The antibody covers one strand-rich face of the target, pyrimidine/purine nucleoside phosphorylase from Pantoea. Three features dominate this face. An aromatic edge runs through Tyr11, Phe13 and Phe14. A central strand carries Glu39, Lys41, Trp42 and Leu43. A third patch, from Ile60 to Ile65, mixes greasy side chains with the polar loop at Asp62 and Gly63. In the starting model the heavy chain takes the first two and the light chain takes the third.

Every structure here is modelled, so read each effect on binding as a forecast, not a measurement.

Binder residues carry the prefix H: (heavy chain) or L: (light chain), numbered sequentially along each chain; residues without a prefix belong to the target.

Target sequence: MSDTLTFDRTYIFFDGRVVLRDFYQDDIKLTMGYMAKGEFKWLADKTERFTIVSGLANFIFDGKIIPAEPGSIITVPEGKTFTVHVSEPIDYRCYYG

Starting antibody, the first parent sequence: VH: QVQLQQWGAGLLKPSETLSLTCAVYGVSISDNWWYWIRQPPGKGLEWIGEIMHRQPANYNPSLKSRVTISVDTSKNQFSLKLSSVTAADTAVYYCARLRPVSSPTPFGALDIWGQGTMVTVSS VL: DIQMTQSPSSLSASVGDRVTITCRASQSVIYFLNWYQQKPGKAPKLLIYAASNLQSGVPSRFSGSGSGTDFTLTISSLQPEDFATYYCQQIFYEPPTFGQGTKLEIK

This is the structural model for those sequences.
Amino acid sequence: MSDTLTFDRTYIFFDGRVVLRDFYQDDIKLTMGYMAKGEFKWLADKTERFTIVSGLANFIFDGKIIPAEPGSIITVPEGKTFTVHVSEPIDYRCYYG
Amino acid sequence: QVQLQQWGAGLLKPSETLSLTCAVYGVSISDNWWYWIRQPPGKGLEWIGEIMHRQPANYNPSLKSRVTISVDTSKNQFSLKLSSVTAADTAVYYCARLRPVSSPTPFGALDIWGQGTMVTVSS
Amino acid sequence: DIQMTQSPSSLSASVGDRVTITCRASQSVIYFLNWYQQKPGKAPKLLIYAASNLQSGVPSRFSGSGSGTDFTLTISSLQPEDFATYYCQQIFYEPPTFGQGTKLEIK
């Protein structure tokens, strides 16, 4: 019920091409993320729900290609590896579970 | 220039644990996906699994119960362990790199390979 | 798992010949298809990625084409150093899988 985000941690990957900042709101984890143009591969160890704020990308996993643009919502099931092909740098939010 | 050099014991008895190491030269092991692939004599290639630093490893479901892949950033190395080996695990084992994210054309492919290690499981 | 079937399993050809090797996926992999070359006693070498893109340092006589389920590797004028085994690989479905290989021998 809190309106407050509590900062947890920053991750910087790929020489600054990916920057993730993790927060909590009432024990709910939120990542505010940036991915530059390029290809990035990840493993979803929990279900991940992406909301795209800006940029263009494709989310690719297990036989699916999901285009992403501002306002898109992409869900990656727990246990899946996925690739994000970024054509215009993305700013996004990710919720877990 | 990026190079991969691998080593480990090449002759094992059934039930032993296969242990291989791949050293990475010319690039930091962080921020890259690293693969293990194997090839039984006279046969094709099989994906064993993959890892990136600070990410969980991902394994071929057919081997998952017996395989562990680890990264040691202080040595710039990654490793493969395969437990409870049998004659069916006899193969040449390769380490490899997934093309880096900074590539001008993003797409997953294995662009750098180690020299290979022949592992024989005796009867 | 996605089955990758190469044709032919082996072939003989002469220097200068145009050689075509095919790869068929059991389900569409769109363009997520790589080709590798492997010489005896050596590790595979990446030739083509994303169905048709030539890897840096690979001679222009190599080319790839296709999409969906049917893919082709072409060598426009065979050279002595091209005698090897060729593998396709799909990376669209998990686990990534390889074809059984095509052995190219000198005639």

## Trial 1: H:Tyr35 and H:Leu98

Q: H:Tyr35, in CDR-H1, hydrogen-bonds to Lys41. H:Leu98, in CDR-H3, only grazes the same lysine. What happens with the swaps H:Tyr35 to His and H:Leu98 to Ile?

A: The pair is computed to be strongly unfavorable, and the parent sequence stays. The model finds no reliable placement, so no new contacts can be read. Losing the tyrosine's bond to Lys41 may contribute, though the swaps were not separated.

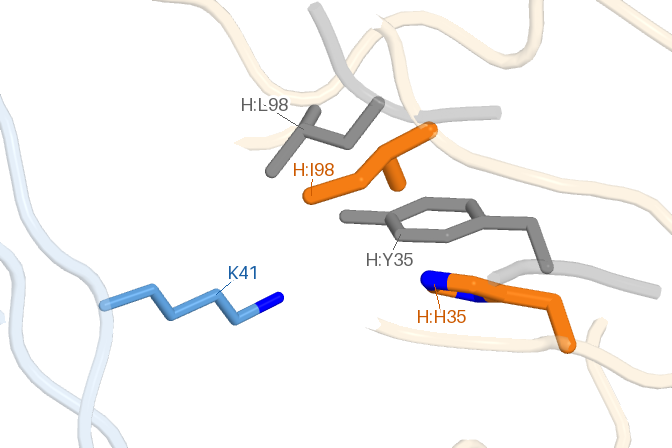
H:Tyr35 to His and H:Leu98 to Ile beside target Lys41, with old side chains gray, new ones orange and target residues blue. Throughout, dashed lines are the polar contacts of just the one model drawn; the text goes by what most predictions agree on, which may be fewer bonds.

## Trial 2: H:Pro106, L:Phe92 and L:Tyr93

Q: H:Pro106, in CDR-H3, rests on Glu39. In CDR-L3, L:Phe92 covers Ile60, Gly63, Lys64 and Ile65 and pairs backbone to backbone with Gly63, while L:Tyr93 lies against Asp62 and Gly63. How do H:Pro106 to Tyr, L:Phe92 to Gln and L:Tyr93 to Ser fare?

A: The variant is predicted to bind much more weakly, and the parent sequence is kept. Its position on the target is too uncertain to interpret. A likely factor is that polar glutamine suits the greasy isoleucines less well than phenylalanine.

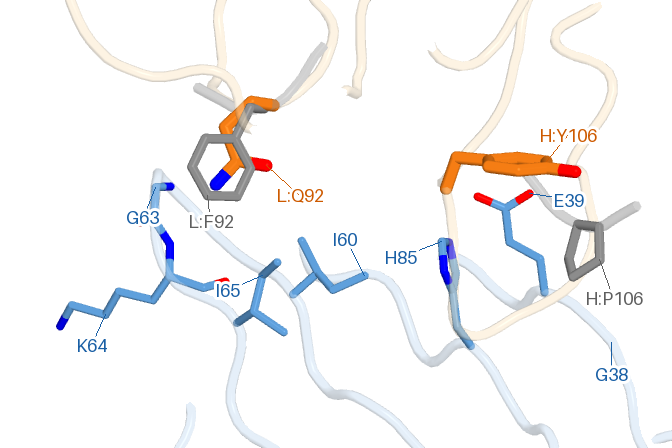
H:Pro106 to Tyr and L:Phe92 to Gln, laid onto the earlier pose near Glu39, Ile60, Gly63 and Ile65.

## Trial 3: H:Glu50, H:Pro106 and L:Phe32

Q: H:Glu50, in CDR-H2, forms a salt bridge with Lys41. H:Pro106 rests on Glu39, and L:Phe32, in CDR-L1, covers Ile60 and Ile65. What do H:Glu50 to Gln, H:Pro106 to Leu and L:Phe32 to Ser do together?

A: They are computed to be highly unfavorable, so nothing carries forward. Again the model gives no dependable pose. Neutral glutamine cannot form the salt bridge, which probably hurts, but the other two swaps may share the blame.

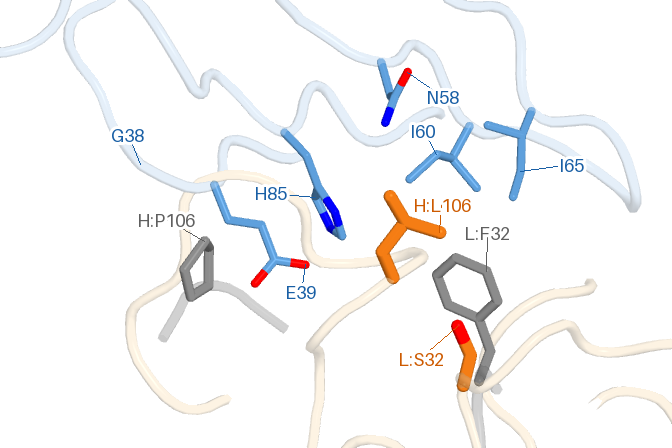
H:Pro106 to Leu and L:Phe32 to Ser, laid onto the earlier pose near Glu39, Ile60 and Ile65.

## Trial 4: H:Asn58, H:Leu98 and L:Tyr93

Q: H:Asn58, in CDR-H2, sits against Thr81. H:Leu98 makes slight contact with Lys41, and L:Tyr93 lines Asp62 and Gly63. What follows from H:Asn58 to Gly, H:Leu98 to Phe and L:Tyr93 to Ile?

A: The trio is predicted to bind far more weakly, leaving the parent sequence unchanged. No trustworthy arrangement emerges. One plausible cost is at L:93, where isoleucine offers no polar group to the charged Asp62.

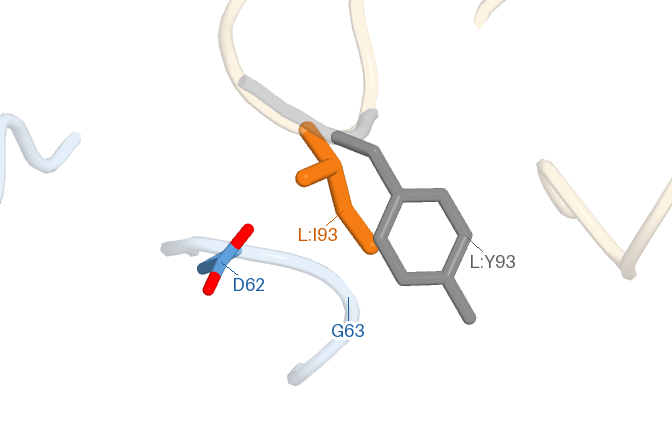
L:Tyr93 to Ile, laid onto the earlier pose beside Asp62 and Gly63.

## Trial 5: H:Phe107, L:Ile30 and L:Glu94

Q: H:Phe107, in CDR-H3, hydrogen-bonds to Glu39 through its backbone. L:Ile30, in CDR-L1, touches Ile65, and the backbone of L:Glu94, in CDR-L3, bonds to Asp62. What is the effect of H:Phe107 to Ser, L:Ile30 to Asp and L:Glu94 to Asp?

A: This set is computed to be favorable, and all three swaps enter the parent sequence. H:Ser107 keeps the backbone bond and adds a side-chain bond to Glu39, a likely help. L:Asp30 still meets Ile65. L:Asp94 keeps its backbone bond, despite its negative charge lying near that of Asp62. Elsewhere, the backbone of H:Pro104 gains a bond to His85, while H:Pro106 loses its packing on Glu39.

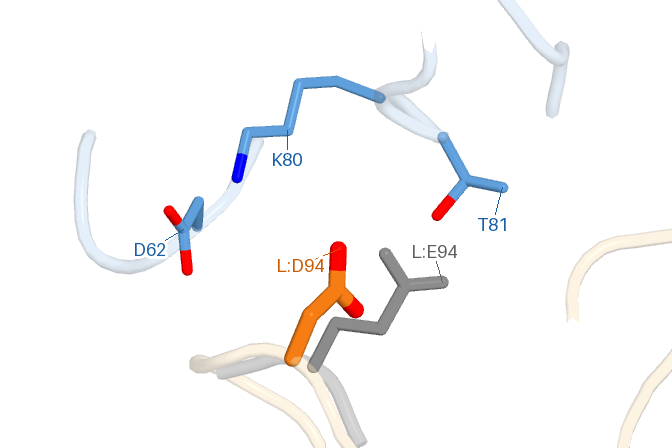
L:Glu94 to Asp near Asp62, Lys80 and Thr81.

## Trial 6: H:Val101, H:Ser107 and L:Asp30

Q: H:Val101, in CDR-H3, rests on Glu39, to which H:Ser107 bonds through both backbone and side chain. L:Asp30 contacts Ile65. What if they become H:Val101 to Thr, H:Ser107 to Tyr and L:Asp30 to Tyr?

A: The variant is predicted to bind much more weakly and is dropped. H:Thr101 still sits on Glu39, but H:Tyr107 loses both hydrogen bonds and L:Tyr30 hardly meets Ile65. The lost bonds to Glu39 probably matter, perhaps because tyrosine is too bulky there.

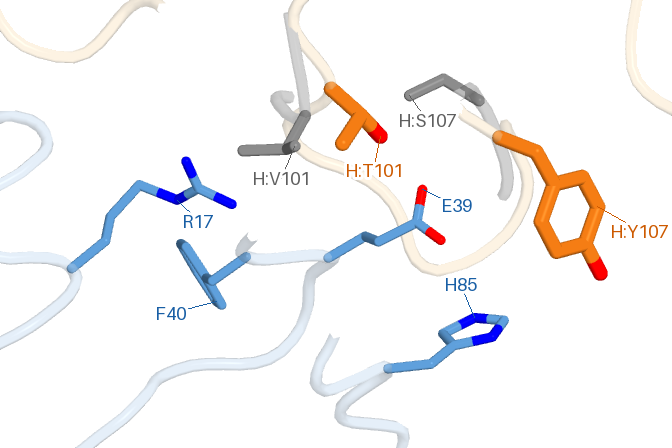
H:Val101 to Thr and H:Ser107 to Tyr near Arg17, Glu39, Phe40 and His85.

## Trial 7: H:Pro56 and H:Ser107

Q: H:Pro56, in CDR-H2, lies over Leu43 and Asp45, and H:Ser107 holds its two bonds to Glu39. How do H:Pro56 to Ala and H:Ser107 to Phe perform?

A: Together they are computed to be very unfavorable, and the parent sequence stands. The model cannot place the variant securely. Phenylalanine has no polar side-chain group to replace serine's bond to Glu39, a probable loss, though the smaller alanine could also contribute.

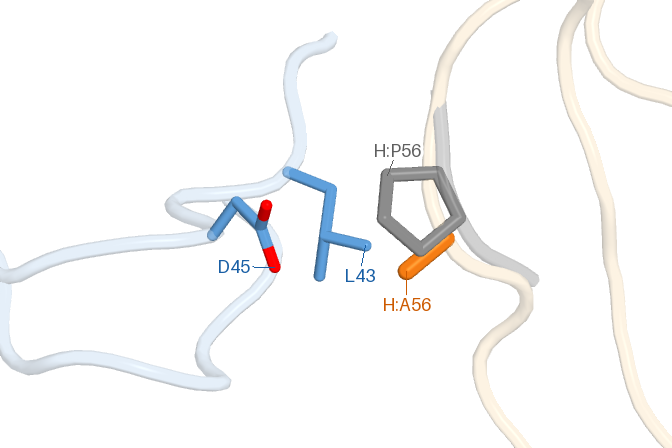
H:Pro56 to Ala, laid onto the earlier pose beside Leu43 and Asp45.

## Trial 8: H:Val101 and H:Ser107

Q: H:Val101 rests on Glu39, and H:Ser107 bonds to the same residue through backbone and side chain. What happens with H:Val101 to Gly and H:Ser107 to Gly?

A: The double swap is predicted to bind more tightly, so both glycines join the parent sequence. Yet the visible contacts shrink: H:Gly101 just reaches Glu39, H:Gly107 keeps only its backbone bond there, and H:Pro104 loses its bond to His85. The contacts therefore do not explain the gain.

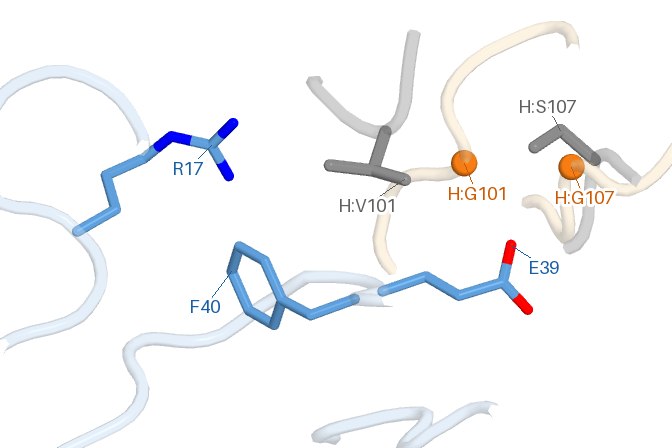
H:Val101 to Gly and H:Ser107 to Gly near Arg17, Glu39 and Phe40.

## Trial 9: H:Leu98, H:Pro104 and L:Phe92

Q: H:Leu98 and H:Pro104, both in CDR-H3, lightly touch Lys41 and His85. L:Phe92 fills the patch of Ile60, Gly63, Lys64 and Ile65. What do H:Leu98 to His, H:Pro104 to Lys and L:Phe92 to Leu bring?

A: They are computed to be greatly unfavorable, and none is kept. The antibody settles in a different pose. There, H:Lys104 forms a salt bridge with Asp22, a hydrogen bond to Tyr96 and contacts with Tyr11 and Leu20. H:His98 still only brushes Lys41, and L:Leu92 now meets Phe14. The new charge pairing evidently does not make up for the displaced interface.

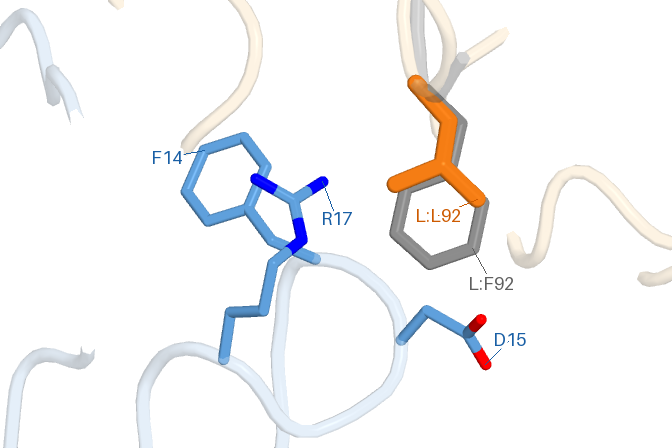
L:Phe92 to Leu near Phe14, Asp15 and Arg17, with the old binder laid onto the new pose.

## Trial 10: H:Tyr35, H:Arg54 and H:Gly108

Q: H:Tyr35 bonds to Lys41, H:Arg54, in CDR-H2, stacks on Phe13, and H:Gly108, in CDR-H3, skims Glu39. What is the result of H:Tyr35 to Arg, H:Arg54 to Met and H:Gly108 to Ala?

A: The variant is predicted to bind more weakly, and the parent sequence remains. The pose changes: H:Arg35 and H:Ala108 have no lasting target contact, and H:Met54 moves to Gly63. Positive arginine probably avoids positive Lys41.

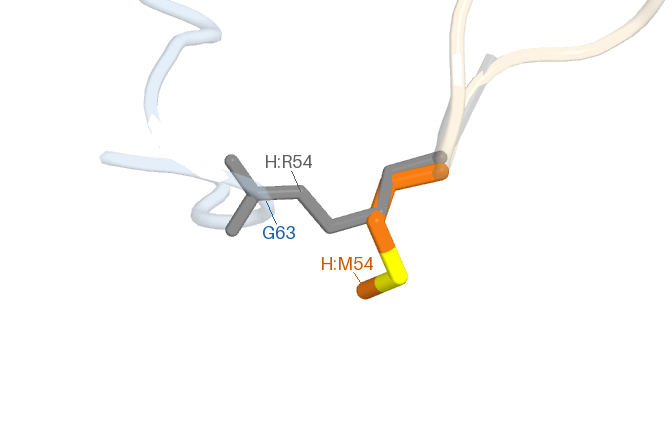
H:Arg54 to Met near Gly63, with the old binder laid onto the new pose.

## Trial 11: H:Pro106 and L:Phe32

Q: H:Pro106 now makes faint contact with Glu39 and His85, while L:Phe32 covers Ile60 and Ile65. How do H:Pro106 to Asp and L:Phe32 to Leu compare?

A: The pair is computed to be unfavorable and goes no further. H:Asp106 stays near Glu39, where two negative charges likely repel, and L:Leu32 keeps just a slight touch on Ile60. Either swap could be responsible.

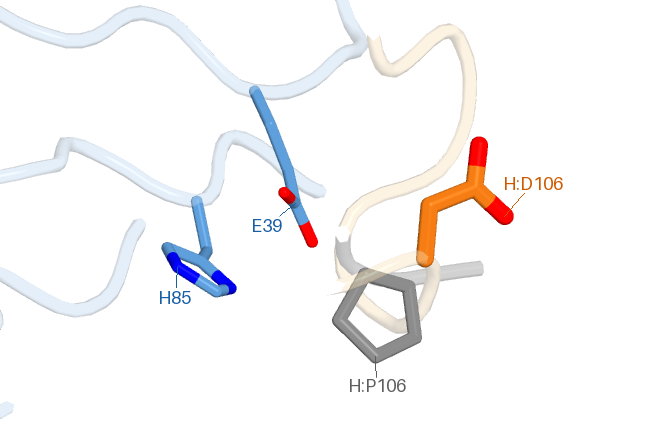
H:Pro106 to Asp beside Glu39 and His85.

## Trial 12: H:Asp31 and H:Gln55

Q: H:Asp31, in CDR-H1, meets Phe13 and Phe14, and its side chain bonds to the backbone of Phe14. H:Gln55, in CDR-H2, lies on Trp42 and bonds to the backbone of Leu43 in the same way. What of H:Asp31 to Gln and H:Gln55 to Trp?

A: The double swap is predicted to bind far more weakly, so the parent sequence holds. No firm pose appears. Tryptophan may simply be too large for the glutamine's place, but its effect is not isolated.

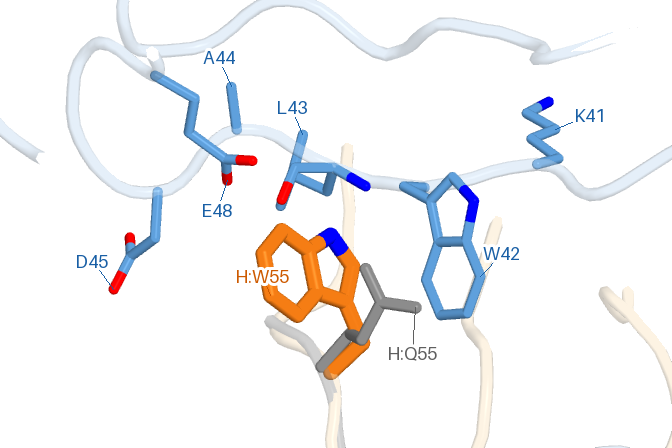
H:Gln55 to Trp, laid onto the earlier pose near Trp42, Leu43 and Asp45.

## Trial 13: H:Arg54 and H:Pro106

Q: H:Arg54 stacks on Phe13, and H:Pro106 lightly meets Glu39 and His85. What changes with H:Arg54 to Leu and H:Pro106 to Ser?

A: The pair is computed to be severely unfavorable and is discarded. Locally it looks good: H:Leu54 reaches Tyr11 and Phe13, and H:Ser106 bonds to Glu39. But L:Phe92 loses Lys64 and L:Asp94 loses its bond to Asp62. That light-chain loss may be part of the cost, though it hardly explains so large a drop.

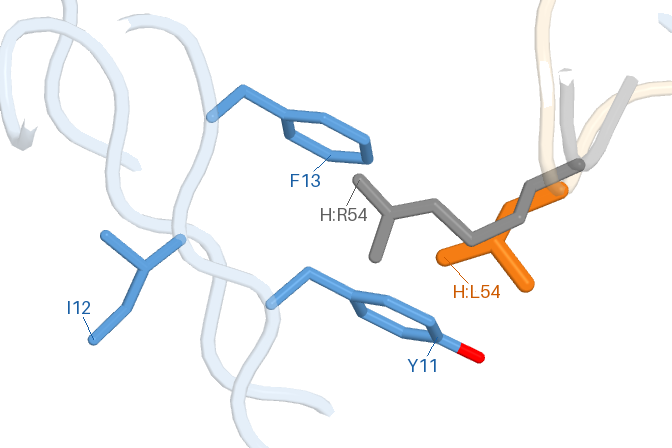
H:Arg54 to Leu near Tyr11, Ile12 and Phe13.

## Trial 14: H:Arg54, H:Pro106 and H:Gly108

Q: H:Arg54 stacks on Phe13; H:Pro106 and H:Gly108 have only slight contact with Glu39, and the proline also with His85. What do H:Arg54 to Ser, H:Pro106 to Val and H:Gly108 to Phe achieve?

A: The variant is predicted to bind much more weakly, and the parent sequence stays. H:Phe108 spreads over Glu39, Phe40, Lys41 and Thr83, and H:Val106 sits on Glu39 and His85. H:Ser54, however, scarcely meets Phe13, and the light chain loses its backbone bonds to Asp62 and Gly63. The bulky phenylalanine may push the antibody away from that loop.

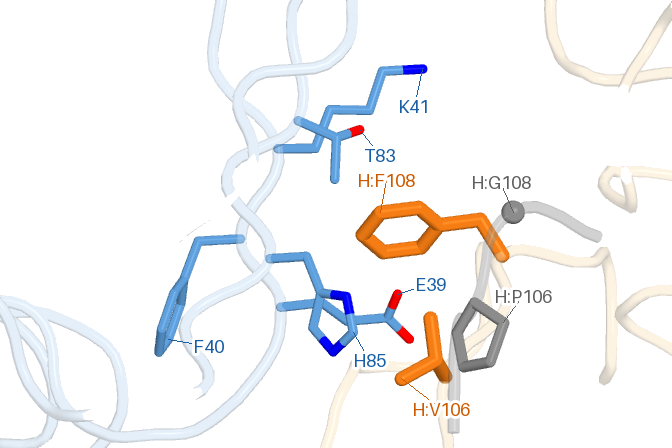
H:Gly108 to Phe and H:Pro106 to Val near Glu39, Phe40, Lys41, Thr83 and His85.

## Trial 15: H:Ser103 and H:Gly108

Q: H:Ser103, in CDR-H3, rests on Lys37, and H:Gly108 skims Glu39. What follows from H:Ser103 to Arg and H:Gly108 to Ala?

A: They are computed to be markedly unfavorable, and neither is adopted. H:Arg103 finds a salt bridge with Asp22 and hydrogen bonds to Thr31 and Tyr96, but also lies near positive Lys29. H:Ala108 has no steady contact. As the pose shifts, H:Met52 and H:Arg54 leave Phe13, and L:Phe92 loses its bond to Gly63, which likely outweighs the gains.

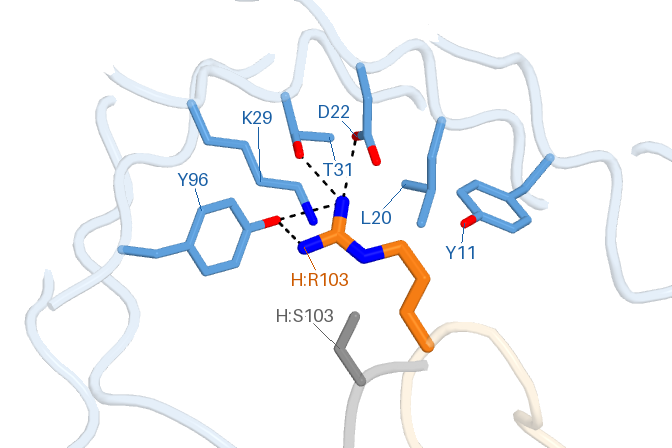
H:Ser103 to Arg near Asp22, Lys29, Thr31 and Tyr96, with the old binder laid onto the new pose.

## Trial 16: H:Pro100, H:Ser102 and H:Gly108

Q: In CDR-H3, H:Pro100 has no steady contact, H:Ser102 slightly touches Glu39 and His85, and H:Gly108 skims Glu39. How do H:Pro100 to Leu, H:Ser102 to Asp and H:Gly108 to Glu fare?

A: The trio is predicted to bind more tightly, and all three swaps are carried forward. H:Glu108 forms a salt bridge with Lys41 and a hydrogen bond to Thr83, H:Leu100 rests on Glu39 and Lys41, and H:Asp102 just reaches Arg17. H:Gly101 also pairs backbone to backbone with Glu39. The new opposite-charge pairing is a likely contributor, though the swaps came together.

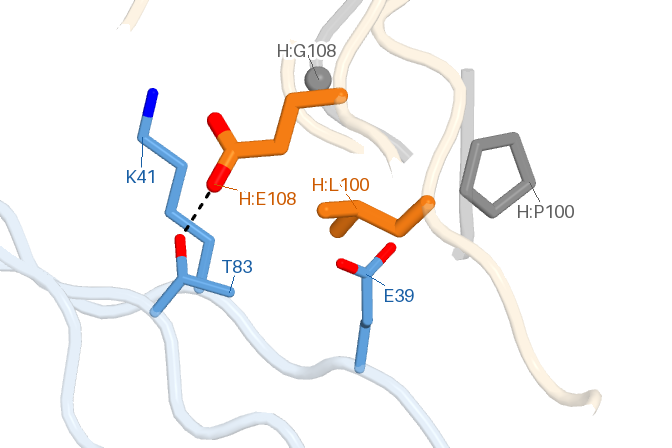
H:Gly108 to Glu and H:Pro100 to Leu near Glu39, Lys41 and Thr83.

## What this target wants from a binder

The last parent sequence is the best overall, predicted to bind far more tightly than the starting antibody. It carries H:Leu100, H:Gly101, H:Asp102, H:Gly107, H:Glu108, L:Asp30 and L:Asp94.

Final sequence: VH: QVQLQQWGAGLLKPSETLSLTCAVYGVSISDNWWYWIRQPPGKGLEWIGEIMHRQPANYNPSLKSRVTISVDTSKNQFSLKLSSVTAADTAVYYCARLRLGDSPTPGEALDIWGQGTMVTVSS VL: DIQMTQSPSSLSASVGDRVTITCRASQSVDYFLNWYQQKPGKAPKLLIYAASNLQSGVPSRFSGSGSGTDFTLTISSLQPEDFATYYCQQIFYDPPTFGQGTKLEIK

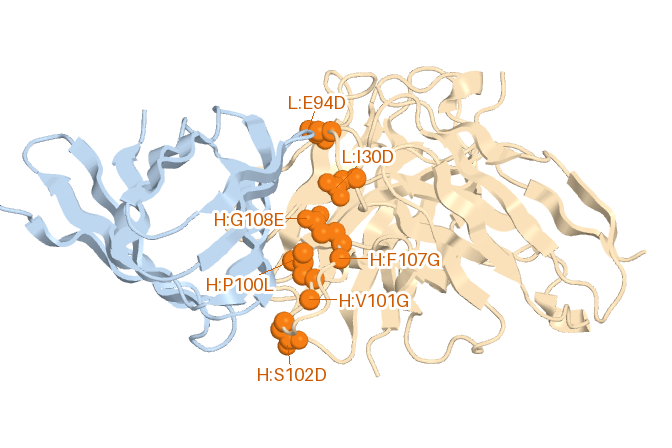
The whole final complex, with the target pale blue, the binder pale orange and the side chains that differ from the start shown as orange spheres.

The predictions favor negative or hydrogen-bonding side chains around Lys41: H:Glu50, H:Tyr35 and H:Glu108. Against Glu39, they favor a small residue at H:107, where serine and glycine appear in improved designs and tyrosine and phenylalanine in weakened ones. Glycine at H:101 also belongs to an improved design.

Keep H:Asp31 and H:Arg54 on the aromatic edge, H:Gln55 and H:Pro56 by Trp42 and Leu43, and H:Asn58 by Thr81. On the light chain, keep aromatic L:Phe32 and L:Phe92 over the isoleucines and L:Tyr93 by the Asp62 loop. Every swap tried at these positions came in a weakened variant, as did every replacement of H:Pro106, but always alongside other swaps, so the individual costs remain uncertain.

Avoid positive charge facing Lys41, and be wary of long positive side chains at H:103 or H:104. They reach Asp22, but in variants whose pose moved and whose predicted binding fell. New contacts help only if the rest of the interface stays in place.